# A nanobody against UPF0102 protein EHLA_0847

The nanobody covered a patch of strands, loops and part of a helix on EHLA_0847, a UPF0102 protein from Eubacteriales. Charged, polar and hydrophobic side chains all lay on this surface. Every structure and change in binding came from a computational model assessing predicted interfaces, and none was measured.

Target sequence, possibly one domain of the protein: MRRNYGMAAEEAAALFLEEKGIRILERNFRSYHGEIDIIALEKETILIVEVKMRRSKECGTPAEAVNLKKQKRICYTLNYYRMKKQLMDTTAVRFDVIEVDKDLQCHWIKNAFEFQE

Starting binder: QVQLQESGGGLVQAGGSLRLSCTTSGFSSNLLILSWFRQAPGEEREFVGAIDILEDSTDYADSVKGRFTISRDNAKNTFYLQMNSLKTEDTAVYYCAKPKGSSYSPSAEEYDYWGQGTQVTVSS

In silico complex, binder last:
């Protein structure tokens, strides 16, 4: 039941970003150790976006929901992306979260976590 | 201070070649998208072409396709416009420009940073 809603949430997040003039570079970009839901470009900054779907009303902080283990897998996958695209280490990167509710409404949390080695 | 600076313009015979450079400085990150425009006297700025580093792609106006090539140097702070098989109608001031958004556009209004321009004159 909920698997199709996960794909709908990612589509909603991508459309939300595009409506704000943000360019989508990749969806579901995978490495050996992890996956990034959306890689996007805002001007010169590469956005690494985790999409989270709310199945019910939640009052917690979004940054706490992306635990350290997940953050490390995202960062590993980002390093793979950097290598594949031959990006410099000085290319600006930001880690964001987009929460998508049951009605597919998006809440964008910028700078949700820092790079994890 | 953010700067784009063109160089390499000059006088060249029709059929000849010229390489323009666009050096970028002062940006908070390396530019990933850059476009070239040109302007002949009494005309508006005309899109020449663009490079998108993330897509590993280039795009060109029909009038220059096959003759002009855009690239970036290994140090990633200089972009090039290689112009081959030049024609007298290629005579113009050439500009490099950075788009406001995350994609290039043929419309000059979509660009927020411009170089000073470099003159290319093609003689018959």
């Amino acid at each position: 039941m909920r698997r199709n809603y996960g794909m709908a949430a990612e589509e909603a997040a991508a459309l939300f970003l595009e409506e704000k003039g943000i360019r989508i570079l990749e969806r579901n970009f995978r490495s050996y150790h992890g996956e990034i839901d959306i890689i996007a470009l805002e001007k010169e900054t590469i956005l690494i976006v985790e999409v989270k779907m709310r199945r019910s009303k939640e009052c917690g902080t979004p940054a706490e929901a992306v635990n350290l283990k997940k953050q490390k897998r995202i960062c590993y996958t980002l390093n793979y992306y950097r290598m594949k695209k031959q990006l410099m280490d000085t290319t600006a990167v930001r880690f964001d979260v987009i929460e998508v509710d049951k009605d597919l409404q998006c809440h964008w949390i910028k700078n949700a976590f820092e790079f994890q080695e | 201070q953010v700067q784009l600076q063109e160089s390499g313009g000059g006088l060249v015979q029709a059929g000849g070649s010229l390489r323009l450079s666009c050096t970028t400085s002062g940006f908070s990150s390396n530019l990933l998208i850059l476009s070239w425009f040109r302007q002949a006297p009494g005309e508006e700025r005309e899109f020449v072409g663009a490079i998108d580093i993330l897509e590993d792609s280039t795009d060109y106006a029909d009038s220059v396709k096959g003759r002009f090539t855009i690239s970036r140097d290994n140090a990633k702070n200089t972009f090039y416009l290689q112009m081959n098989s030049l024609k007298t109608e290629d005579t113009a001031v050439y500009y490099c420009a950075k788009p406001k958004g995350s994609s290039y556009s043929p419309s000059a209004e979509e660009y927020d940073y411009w170089g000073q321009g470099t003159q290319v004159t093609v003689s018959s």

Residues were numbered sequentially along each chain, without an antibody numbering scheme. Each step made an edit to the current lead, the best design up to that point.

## CDR3 and CDR2 at the target's basic residues

The first step was S102→K in CDR3, where the serine lay against target R23 and L41 and made a backbone hydrogen bond to R23. Once lysine was in the sequence, predicted affinity was lower, and the edit was dropped. The variant could not be placed reliably, but a long, positive side chain may have fitted poorly beside R23.

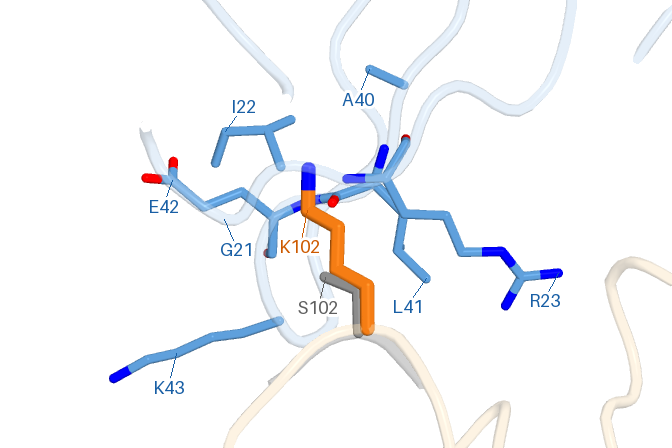
S102→K is overlaid on the earlier pose near target R23, L41 and E42, with the old side chain gray, the new one orange and target residues blue. Here and below, any dashes link polar atoms that lie close in one sampled model; the text follows the consensus of the predictions, so the two can differ.

D52→Q replaced a CDR2 aspartate that formed a salt bridge with target R23. The variant was modelled to bind less tightly than the current lead, so D52 stayed. Its binding geometry was uncertain, though losing the charge that paired with R23 was a likely cause.

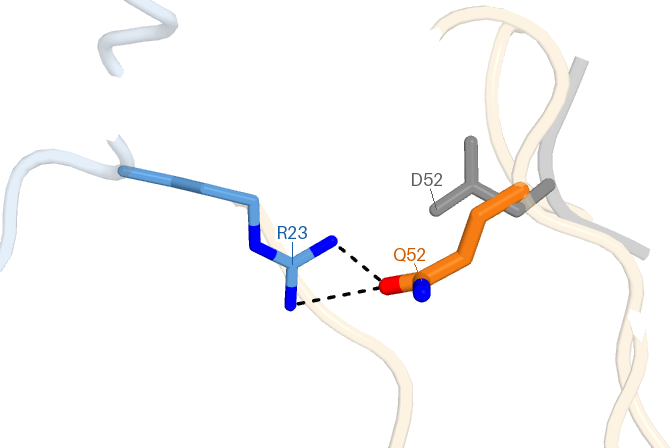
D52→Q is shown beside target R23.

K100→Y changed a CDR3 lysine that only grazed target K43. Compared with the current lead, this binder showed a computed loss of affinity and was set aside. No dependable pose emerged, and the lysine's faint contact did not explain the loss.

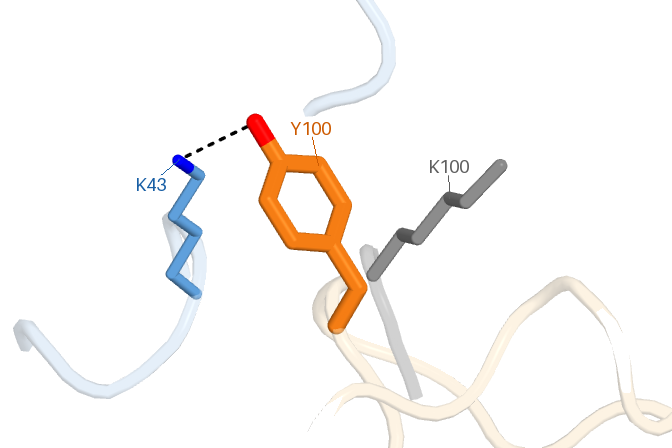
K100→Y is shown with target K43.

## CDR1 and CDR3 around target E44 and R23

L31→I altered a CDR1 leucine that scarcely reached target E44. The variant was predicted to associate about as readily as the current lead, which was retained. Isoleucine made no lasting target contact, so exchanging these similar hydrophobic side chains probably changed little.

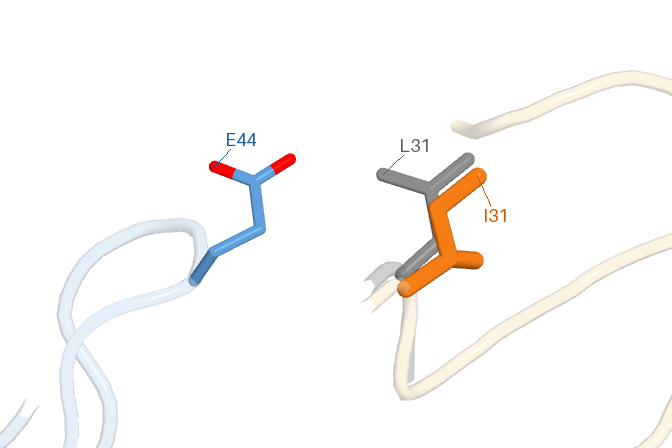
L31→I is shown near target E44.

S103→R replaced a CDR3 serine in marginal contact with target R23. With arginine in place, expected affinity was higher, and the variant became the current lead. Binder R103 packed against R23, although this brought like charges close together. Arginines can stack their flat guanidinium groups, and the added contact may have outweighed the repulsion.

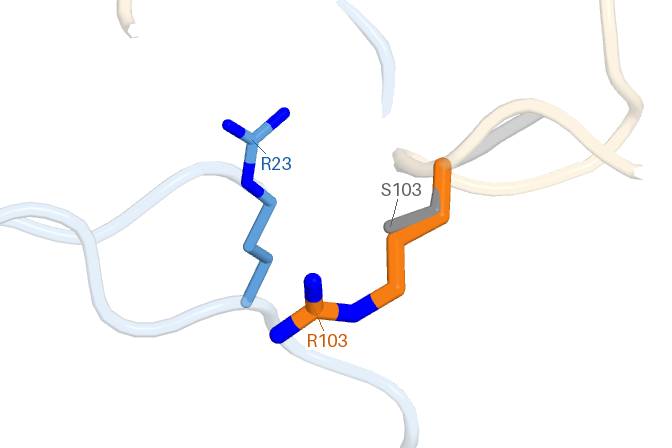
S103→R is shown alongside target R23.

K98→V changed a CDR3 lysine that rested on target E44 and formed a salt bridge with it. The modelled complex was far weaker than that of the current lead, and K98 was kept. No trustworthy pose was found. A short, uncharged valine could not reproduce the salt bridge, which had probably anchored the loop.

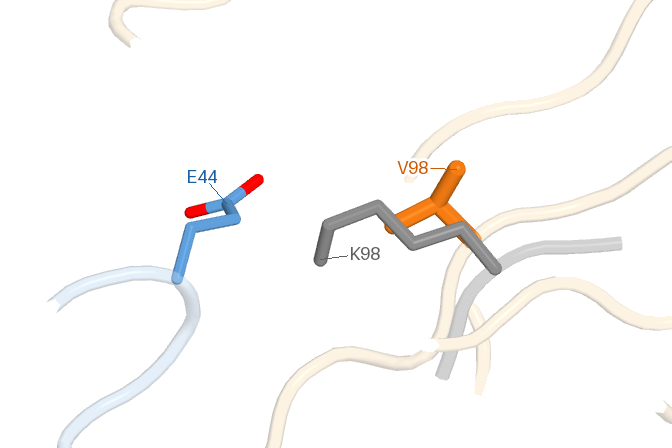
K98→V is shown with target E44.

## CDR1 along the target's threonine-bearing loop

L32→N replaced a binder leucine that lightly brushed target L41, L87 and T91. Relative to the current lead, the variant showed a large predicted loss of affinity and was discarded. Its placement was unresolved, and such light contacts hardly accounted for the loss. The leucine may have supported CDR1's shape or suited the largely nonpolar surroundings better than an amide.

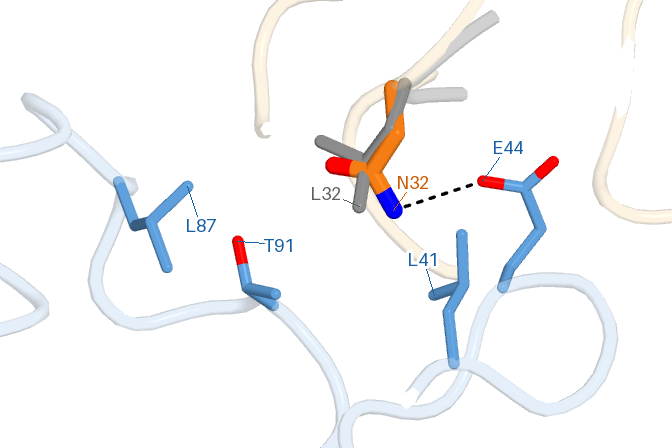
L32→N is shown among target L41, E44, L87 and T91.

N30→S shortened a binder residue that lay against target M88 and hydrogen-bonded to T90. The variant was computed to bind about as well as the current lead, so N30 remained. Serine lost the M88 contact but kept the T90 bond, suggesting that a small polar group sufficed in this design.

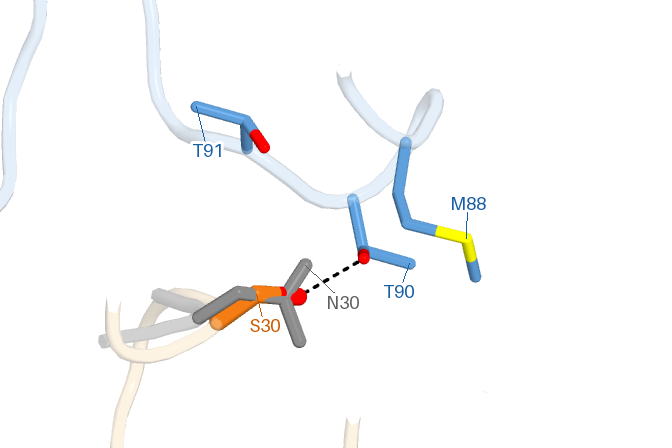
N30→S is shown with target M88, T90 and T91.

## CDR2 and CDR3 on the target's strands

L54→V trimmed a CDR2 leucine that contacted target L25 and L41 and made a backbone hydrogen bond to K85. Once valine was present, predicted affinity rose, and the edit joined S103→R in the current lead. Valine gave up L41 but kept the other interactions. Elsewhere, binder N30 gained a hydrogen bond to target T91, and framework residue R72 gained one to the backbone of target Q86. The smaller side chain may have let the binder settle into a better position.

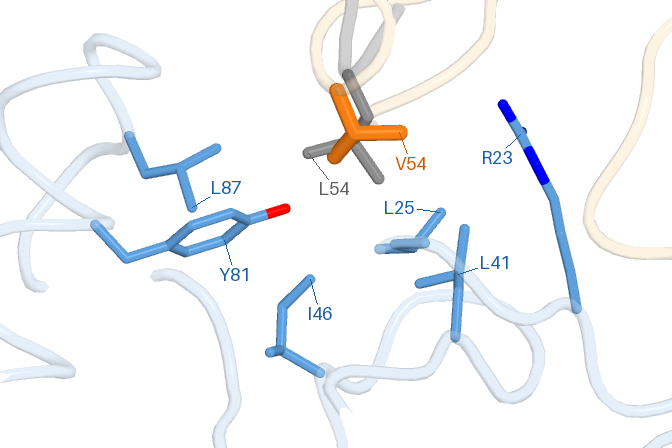
L54→V is shown amid target L25, L41, I46, Y81 and L87.

S102→V returned to the CDR3 serine that touched target R23 and L41 and bonded to R23 through the backbone. This variant was modelled to bind more tightly than the current lead and replaced it. Valine preserved those interactions and added packing against target E42. Given the earlier lysine result, the site seemed to suit a compact nonpolar group better than a long, charged one.

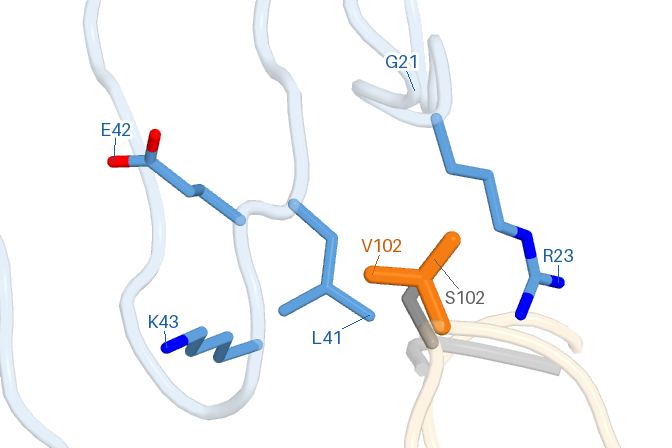
S102→V is shown with target R23, L41 and E42.

## CDR1 between target E44 and A92

S29→A removed the hydroxyl from a binder serine that nestled against target E44 and A92 and hydrogen-bonded to both backbones. In comparison with the current lead, the variant lost predicted affinity and was not kept. Alanine made only slight contact with either residue, while binder N30 lost its packing against T90 and its bonds to T91. The hydroxyl probably helped hold this stretch of CDR1 in position.

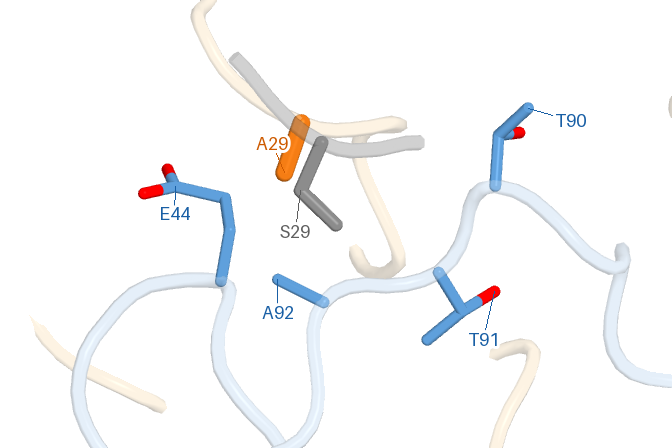
S29→A is shown near target E44, T90, T91 and A92.

S29→D put a carboxylate in place of that same backbone-binding hydroxyl. The variant was predicted to associate far less readily than the current lead, and serine stayed. Aspartate still touched target E44, but lost the backbone bonds and brought negative charges together. Binder N30 also lost its bond to the T91 backbone, and binder L31 and L32 lost their packing against E44 and T91, respectively. Repulsion on top of the missing bonds likely made aspartate costlier than alanine.

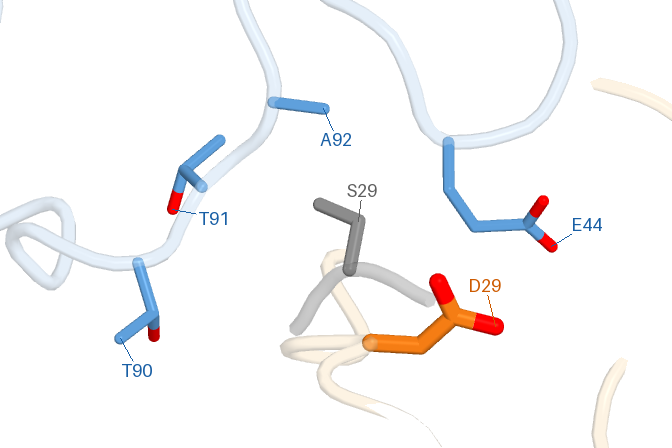
S29→D is shown with target E44, T90, T91 and A92.

## CDR2 beside target R23

E55→A removed a binder glutamate that formed a salt bridge with target R23. With alanine in the sequence, computed affinity was higher, and the edit entered the current lead. Alanine only skimmed R23, so the contacts did not explain the gain. With binder D52 already paired to R23, the flexible glutamate may not have repaid the cost of ordering it and stripping away its water.

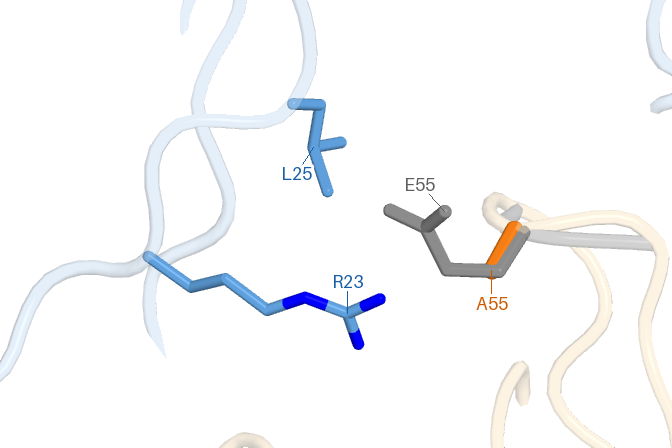
E55→A is shown beside target R23 and L25.

## CDR1 and CDR2 along the target's loops

N30→G removed a binder side chain that by then lay against target M88 and T90 and hydrogen-bonded to T90 and T91, including the T91 backbone. The predicted complex was less tight than the current lead's, and the edit was rejected. Glycine hardly reached M88 and T90, binder S29 lost its bond to A92, and binder L31 lost its packing against E44. Unlike the serine tolerated in an earlier lead, glycine offered no side-chain hydrogen bond and may also have loosened the loop.

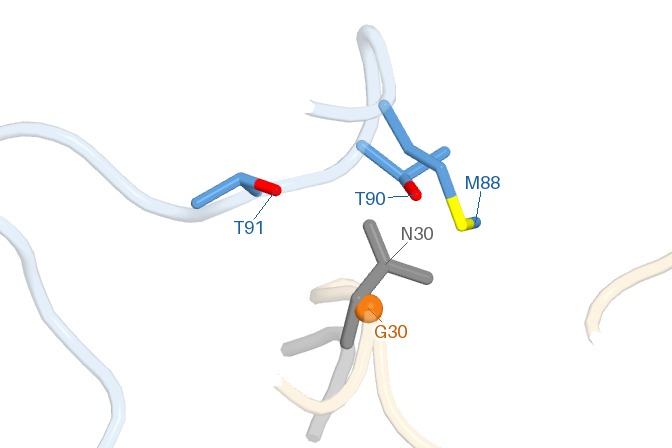
N30→G is shown near target M88, T90 and T91.

I53→Q changed a CDR2 isoleucine at the fringe of target K85 and L87. Against the current lead, the variant showed essentially no change in modelled affinity, so I53 remained. Glutamine hydrogen-bonded to the K85 and Q86 backbones and leaned on L87, but binder R72 lost its own bond to Q86. The gains and the loss may have cancelled out.

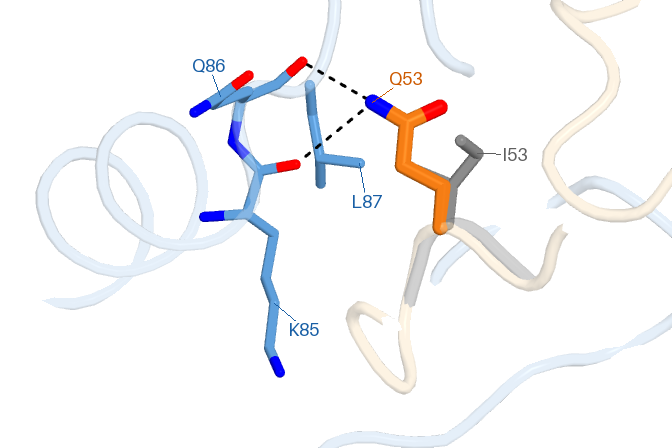
I53→Q is shown with target K85, Q86 and L87.

L31→N replaced a CDR1 leucine that now rested against target E44. The variant was expected to associate far less readily than the current lead and was dropped. Asparagine contacted target M88 instead, binder N30 took up packing and hydrogen bonds with E44, and binder S29 lost its hold on E44 and its bond to A92. CDR1 appeared to have rearranged. Since isoleucine had been tolerated earlier, hydrophobic character here probably helped maintain the loop's arrangement.

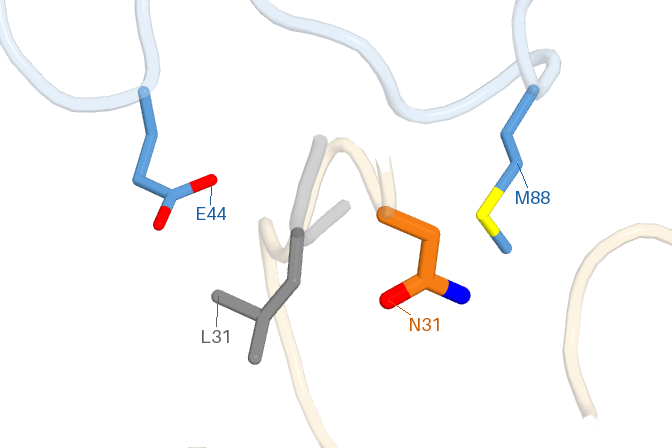
L31→N is shown with target E44 and M88.

## The whole interface

The best design overall carried L54→V + E55→A + S102→V + S103→R. It was predicted to bind far better than the starting nanobody, with moderate confidence in the modelled interface.

Final binder: QVQLQESGGGLVQAGGSLRLSCTTSGFSSNLLILSWFRQAPGEEREFVGAIDIVADSTDYADSVKGRFTISRDNAKNTFYLQMNSLKTEDTAVYYCAKPKGVRYSPSAEEYDYWGQGTQVTVSS

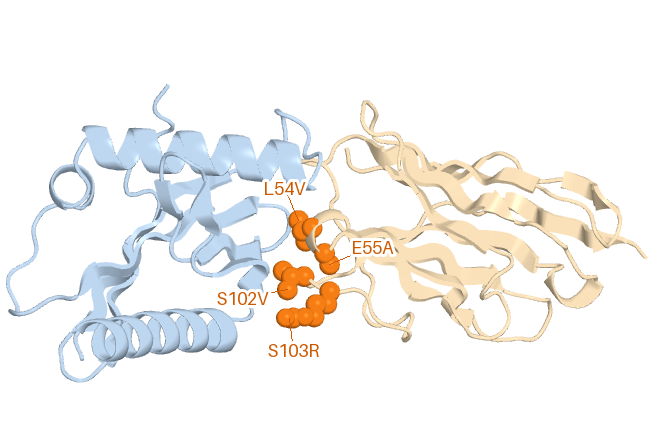
The final complex is shown with the target pale blue, the binder pale orange and the side chains changed from the start as orange spheres.

The predictions favored complementary charges at binder D52 and K98, facing target R23 and E44. They preferred compact valines at binder positions 54 and 102, against target L25 and L41, respectively. Around R23, charge alone was a poor guide: alanine was preferred to glutamate at position 55, and arginine to serine at 103. In CDR1, they favored serine at 29 for bonding to the target backbone, a small hydrogen-bonding side chain at 30, and hydrophobic residues at 31 and 32, with L32 ultimately lying against target I46 and T91. Framework residues R72 and N74 bonded to target Q86 but were never varied.

The predictions argued most strongly against valine in place of binder K98, an acid at 29 beside target E44, and asparagine at 31 or 32. They also disfavored alanine at 29, glycine at 30, glutamine at 52, tyrosine at 100 and lysine at 102.